Mutating a minibinder against a DUF3221 domain-containing protein

The target is a DUF3221 domain-containing protein from Erysipelothrix.

Target sequence: MRFMKKNNRIVVLFLMFTLLIGCQATHQTRTLITDKSSINHPFIVTYVTGKFSEYGYSVNQDEQIKIYKDNEEKWTFIQTAPDNTESIITVMWDGQSEIAETIFVQVANKVVYKR

Starting binder: SLLEAILEALRRSERITVRIFSNGREGRPVVEVRLEDGSSRVLAPSSSPRSARDAVARIERILRALVARGYGEVLDQSSDGRIHTFELRALRRR

A model of the two together, with the target as the first chain:
Amino acid sequence: MRFMKKNNRIVVLFLMFTLLIGCQATHQTRTLITDKSSINHPFIVTYVTGKFSEYGYSVNQDEQIKIYKDNEEKWTFIQTAPDNTESIITVMWDGQSEIAETIFVQVANKVVYKR
Amino acid sequence: SLLEAILEALRRSERITVRIFSNGREGRPVVEVRLEDGSSRVLAPSSSPRSARDAVARIERILRALVARGYGEVLDQSSDGRIHTFELRALRRR
């Protein structure tokens, strides 16, 4: 099985290539946003809190919602309840405009929508 | 625009939901247009309704115009706290 067979040179190159691609694809790091004035916070938090409440999850204060910039186009909002369950919304959004697209919703550890 | 988002959703889905969210005095109302598959677009009305009531009234006018033009019909309208929901069915997609 490990002896070189026909086309093994191609298989080795393919495995090396996929390994390199995998390493590059995992480097995206999200940035925690602490300055709420740097984004259109009133717009997006109104949506996020309303969406959680639609599923019966009460969000009392927007201060409990952590805001992450995943990249230039994708933002994630996470709230952790006292019982350690997490509610998450990810949107395609530029941080400023009053238009966004929801791509992921999790309420109390349960995924309710995923693109 | 909000009209365009609703119309596009009616072209792509047999049923849609339009929801208006508010969080009191600090934020403008926000509108979600949701398709049957769960995908959604979120936007604020382009000029500043100051209250959920103003946003609901604007949505009602848009929906009335779309219904009059035969793009859809309103199946239900409900309100629960600070969430106002319209459910619509697309017409002429078949």

All structures and interface effects described here are computed predictions, not measurements.

1. Q: F21, on the binder's first strand, rests against the target's helical residues Y47, G50 and K51. Suppose someone swaps in F21Y. Is that a predicted upgrade for binding? A: No, a large downgrade, and the starting design remains the current lead. The variant has no reliable modelled position on the target. Tyrosine adds only a hydroxyl, so this snug spot over a glycine probably lacks room or a polar partner for it.

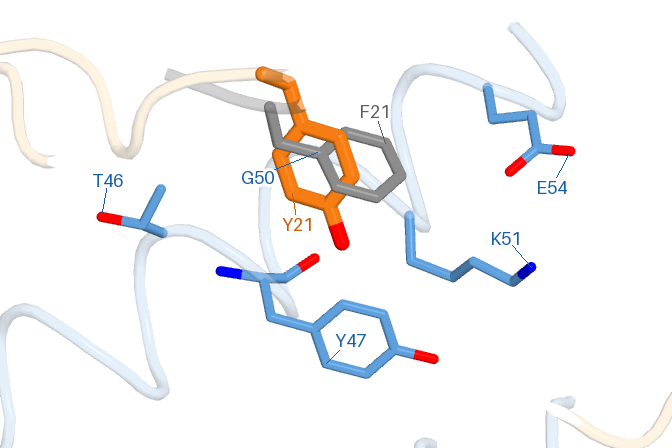
F21Y overlaid on the earlier pose near target Y47, G50 and K51, with the old side chain gray, the new one orange and target residues blue. Only one of the repeated predictions is pictured each time, with dashes for its possible hydrogen bonds; the description keeps to bonds found in a majority of the models.

2. Q: Binder loop residue E26 grazes target P42, while R82, in another loop, makes no lasting target contact. What are E26Y and R82L likely to do to binding? A: Likely diminish it, so neither is kept. Y26 lies against target H41, P42 and V45 and hydrogen-bonds to H41, L82 stays uninvolved, and binder I83 picks up target S53. However, binder E32 loses its hydrogen bond to target Y47 and its packing with Y47 and K51. The gains at the edge may not repay that central loss, though neither mutation can be singled out.

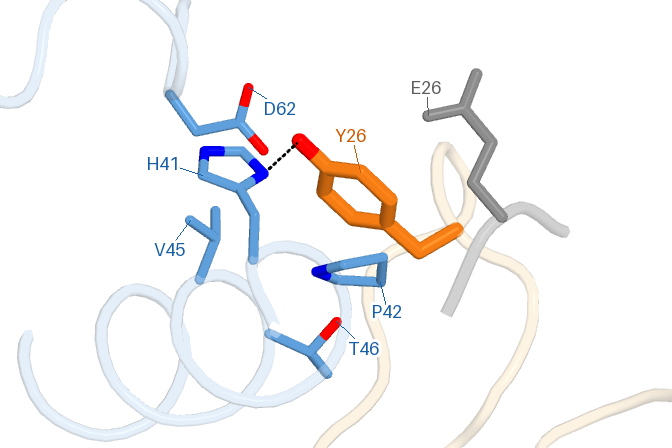
E26Y with target H41, P42 and V45.

3. Q: Binder R28, in a loop, forms a salt bridge with target E98. R34, on the second strand, forms one with target E54 and sits near the like-charged K51. How do R28K and R34Y alter predicted recognition of the target? A: Recognition worsens sharply, and both are dropped. No trustworthy complex emerges. Lysine keeps the charge with less reach, while tyrosine replaces a flexible cation with a rigid ring. Either could be responsible.

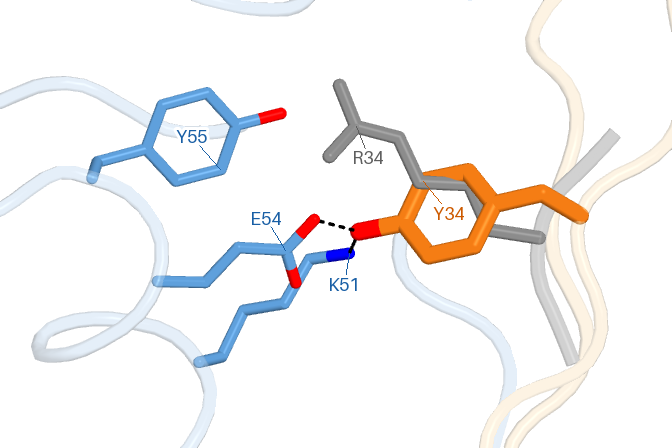
R34Y with target K51, E54 and Y55.

4. Q: Binder loop residue D37 only brushes target Y113. S40, on the third strand, pairs backbones with target T102 and also hydrogen-bonds to it. Would ordering D37W with S40N give me a better predicted binder than I have now? A: No, a much worse one, and the current lead stands. Its placement on the target is uncertain. Asparagine may be too long to reproduce serine's bond beside the paired strands, or tryptophan may crowd the edge.

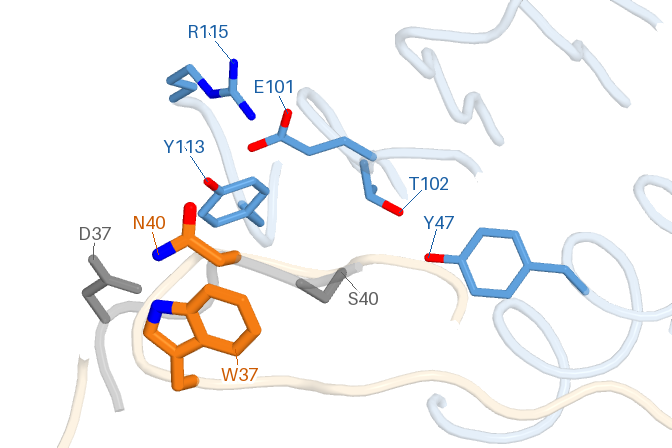
S40N and D37W overlaid on the earlier pose near target T102 and Y113.

5. Q: Binder loop residue N23 leans on T46 in the target's helix. Suppose someone swaps in N23V. Is that an expected upgrade for binding? A: No, a steep downgrade, and N23 stays. The model cannot settle on a bound arrangement. One modest contact hardly explains this, but valine, nonpolar and branched near the backbone, may disturb a loop shape that asparagine supports.

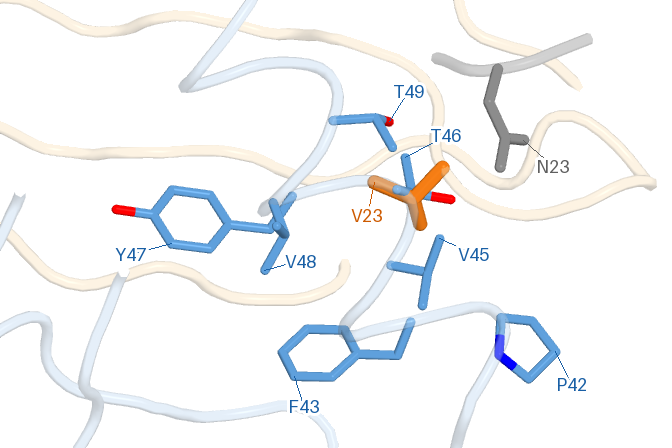
N23V overlaid on the earlier pose near target F43, T46 and Y47.

6. Q: With binder N23 still against target T46, what is N23D likely to do to binding? A: Likely diminish it greatly, so it is discarded. Again there is no dependable pose. Aspartate keeps nearly the same shape but gains a charge and loses a hydrogen-bond donor. Both replacements remove the neutral amide, which suggests that this group matters.

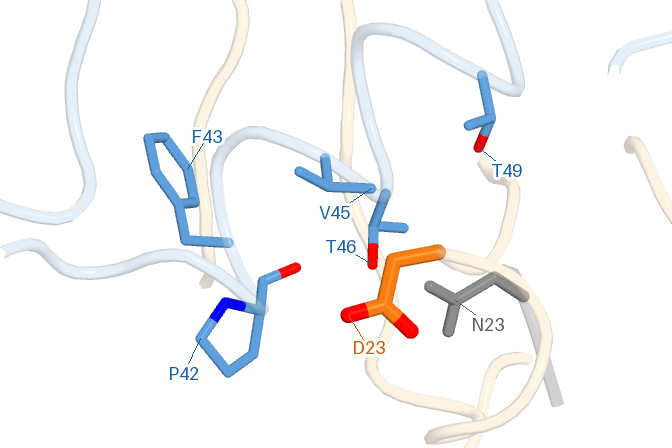
N23D overlaid on the earlier pose near target P42, F43 and T46.

7. Q: On the binder's first strand, F21 covers target Y47, G50 and K51, and S22 scarcely reaches target T46. How do F21Y and S22T alter modelled recognition? A: Recognition worsens badly, and neither is carried forward. The complex is too uncertain to read contacts from. F21Y alone does the same in round 1, so this shows only that threonine's extra methyl offers no rescue.

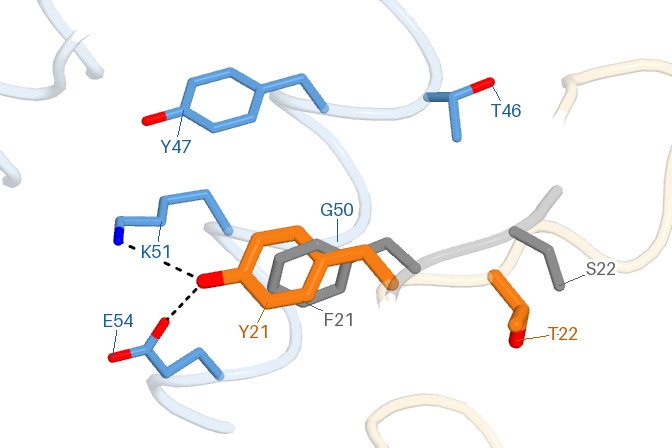
F21Y and S22T with target T46, Y47, G50 and K51.

8. Q: Binder L43 ends the third strand against target I99. A44, in the following loop, touches target F43 and E98 and shares a backbone hydrogen bond with E98. Would ordering L43M with A44V give me a better predicted binder? A: No, a far worse one, so the current lead is unchanged. No convincing docking results. Valine may crowd the backbone pairing, or flexible methionine may fit I99 less well than leucine. This round cannot separate the two.

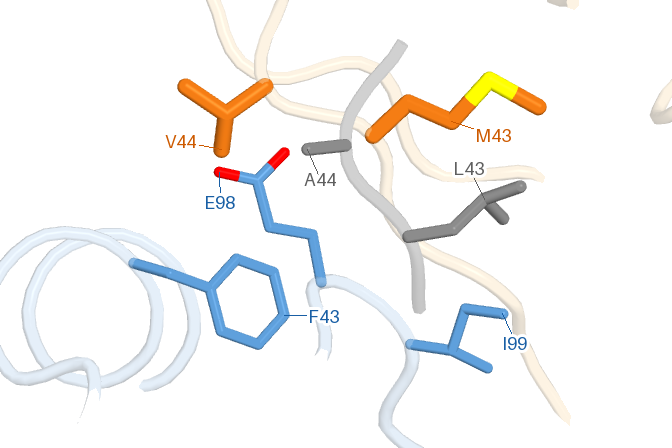
A44V and L43M with target F43, E98 and I99.

9. Q: Binder F21 sits on target Y47, G50 and K51, and S39, on the third strand, touches target Y113. Suppose someone swaps in F21Y and S39A. Is that a predicted upgrade for binding? A: No, a large downgrade, and both are set aside. The binder again lacks a credible position. The tyrosine is probably enough to explain this, leaving the value of the S39 hydroxyl unknown.

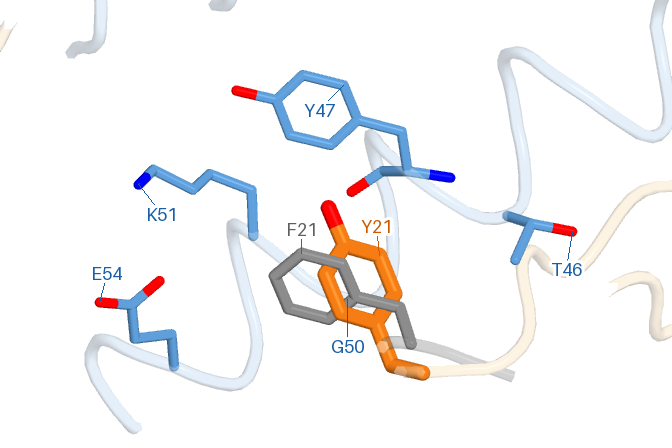
F21Y overlaid on the earlier pose near target Y47, G50 and K51.

10. Q: Binder A44 contacts target F43 and E98, including a backbone bond to E98, and I83, on the fifth strand, lies against target E54. What are A44G and I83L likely to do to binding? A: Likely diminish it greatly, so neither is kept. Both new residues only skim their partners. Binder P45 now meets target F43 and E98, and the backbone of binder S46 bonds to E98. Meanwhile binder R28 loses its salt bridge to E98, and E32 its hydrogen bond and packing with target Y47. Glycine's flexibility may let the loop slip, but leucine's different branching could also contribute.

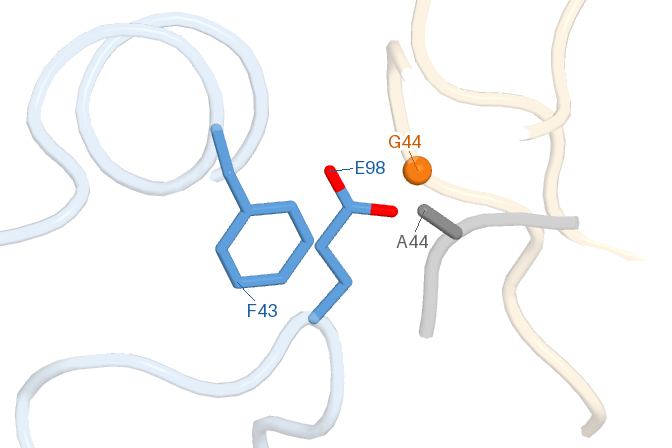
A44G with target F43 and E98.

11. Q: Binder R34 bridges to target E54 while lying close to the positive K51. How does R34V alter predicted recognition? A: Recognition worsens sharply, and R34 stays. The model gives no firm bound arrangement. Valine removes the repulsion from K51, but also the attraction to E54 and a long polar side chain. Together with the tyrosine in round 3, this suggests that hydrophobic residues suit this charged patch poorly.

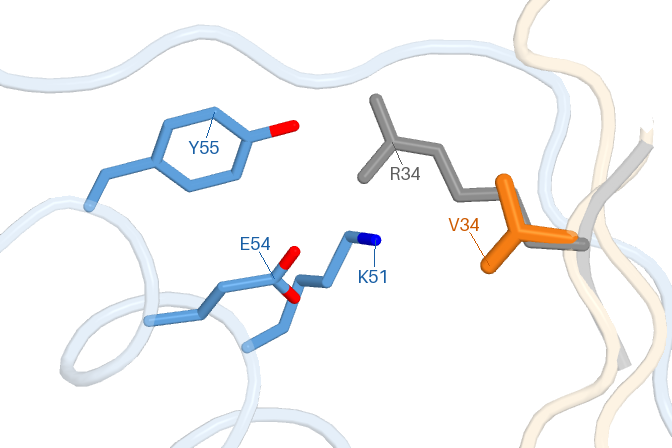
R34V overlaid on the earlier pose near target K51, E54 and Y55.

12. Q: R19, on the binder's first strand, lies along target E54 and forms a salt bridge with it. Would ordering R19K give me a better predicted binder than I have now? A: Yes, a better binder, and it becomes the current lead. K19 keeps both the packing and the salt bridge, while binder E32 stops packing against target K51. The contacts do not explain the gain. Perhaps the slimmer lysine fits more easily among the neighbouring charges.

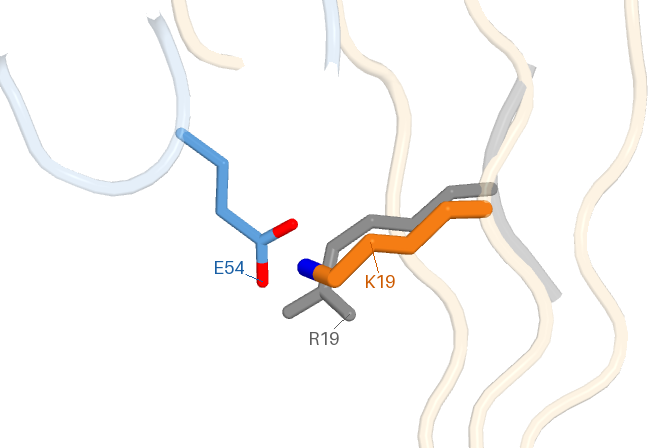
R19K with target E54.

13. Q: E32, on the binder's second strand, touches and hydrogen-bonds to target Y47, forms a salt bridge with K51, and sits near the like-charged E54. Suppose someone swaps in E32A. Is that an expected upgrade for binding? A: No, a severe downgrade, so the current lead keeps R19K alone. The variant cannot be placed with confidence. Alanine can make neither polar bond, which probably outweighs any relief from repulsion. The setbacks in rounds 2 and 10 also involve losing the bond to Y47.

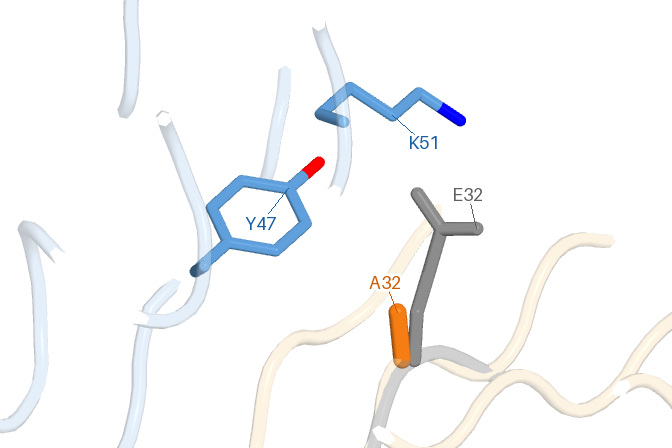
E32A overlaid on the earlier pose near target Y47 and K51.

14. Q: Binder I83 rests against E54 on the target's helix. What is I83V likely to do to binding? A: Likely diminish it greatly, and I83 is retained. No reliable complex forms in the model. Valine is just one carbon smaller, and leucine scarcely reaches E54 in round 10, so isoleucine's exact shape may matter, either for this contact or for the binder's own packing.

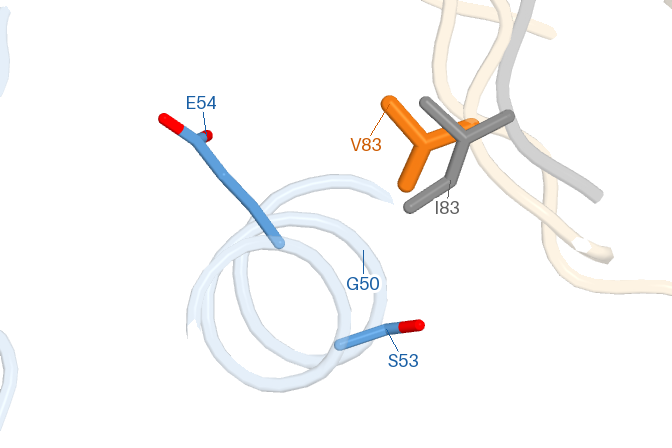
I83V with target G50, S53 and E54.

15. Q: Binder L43 lies against I99 on the target's strand. How does L43R alter modelled recognition? A: Recognition worsens greatly, and the mutation is dropped. The binding position becomes uncertain. Although the acidic target E98 is nearby, the direct partner is hydrophobic and probably prefers compact leucine to a long, charged side chain.

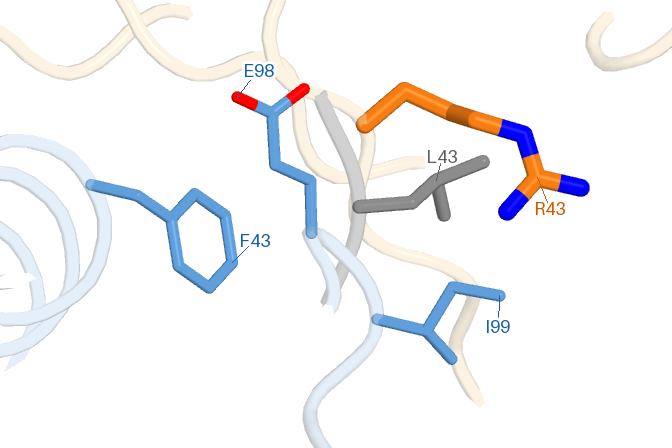
L43R with target F43, E98 and I99.

16. Q: Binder R28 forms a salt bridge with target E98, and V30, on the second strand, touches target F43 and T46. Would ordering R28Q with V30A give me a better predicted binder? A: Yes, a better binder, and both join R19K in the current lead. Q28 gives up the salt bridge, settles against target P42 and F43, and hydrogen-bonds to the F43 backbone, while its own backbone bonds to target T46. A30 touches F43, T46 and Y47. Binder R34 loses its salt bridge to target E54, so that bond alone may not explain round 11. Alanine may let the sheet approach the helix while glutamine secures the loop, but neither is tested alone.

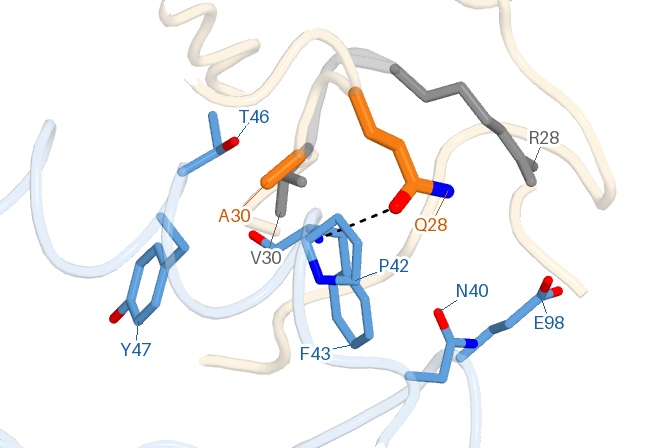
V30A and R28Q with target P42, F43, T46, Y47 and E98.

The best design overall carries R19K, R28Q and V30A. It is predicted to bind far better than the starting design, with a confidently modelled interface.

Final binder: SLLEAILEALRRSERITVKIFSNGREGQPAVEVRLEDGSSRVLAPSSSPRSARDAVARIERILRALVARGYGEVLDQSSDGRIHTFELRALRRR

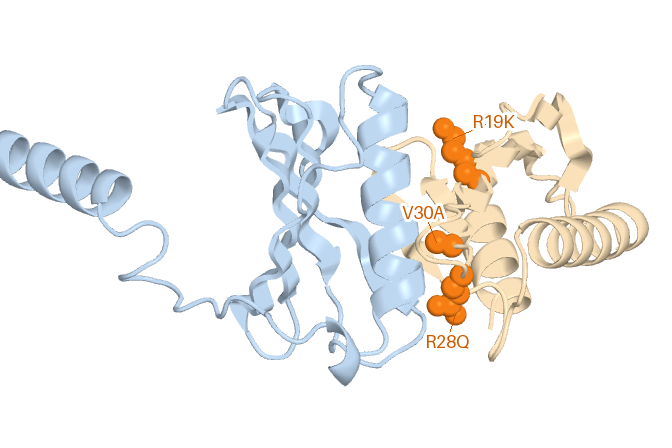
The whole final complex, with the target pale blue, the binder pale orange and the side chains that differ from the start as orange spheres.

The predictions favor a binder that covers the target's helical face from P42 to E54 while pairing backbones with target E98, A100 and T102. Against the helix, they favor phenylalanine at binder position 21 over target Y47, G50 and K51, and glutamate at 32 to bond with Y47 and K51. Target E54 suits lysine at binder position 19 and isoleucine at 83. Near target P42, F43 and T46, the favored combination is a neutral amide at 28 with a small side chain at 30.

Along the paired strand, the predictions favor retaining the binder's small polar S40, hydrophobic L43 against target I99, and compact A44, although S40 and A44 are only changed in combinations. Binder V42, never varied, also carries the interface, touching target F43 and Y47 and pairing with A100. Binder N23 and R34 are best kept, for reasons their contacts only partly reveal.

The predictions disfavor tyrosine at binder position 21, valine or aspartate at 23, alanine at 32, valine at 34 or 83, and arginine at 43. They also warn against new edge contacts that come at the cost of the bond between binder E32 and target Y47.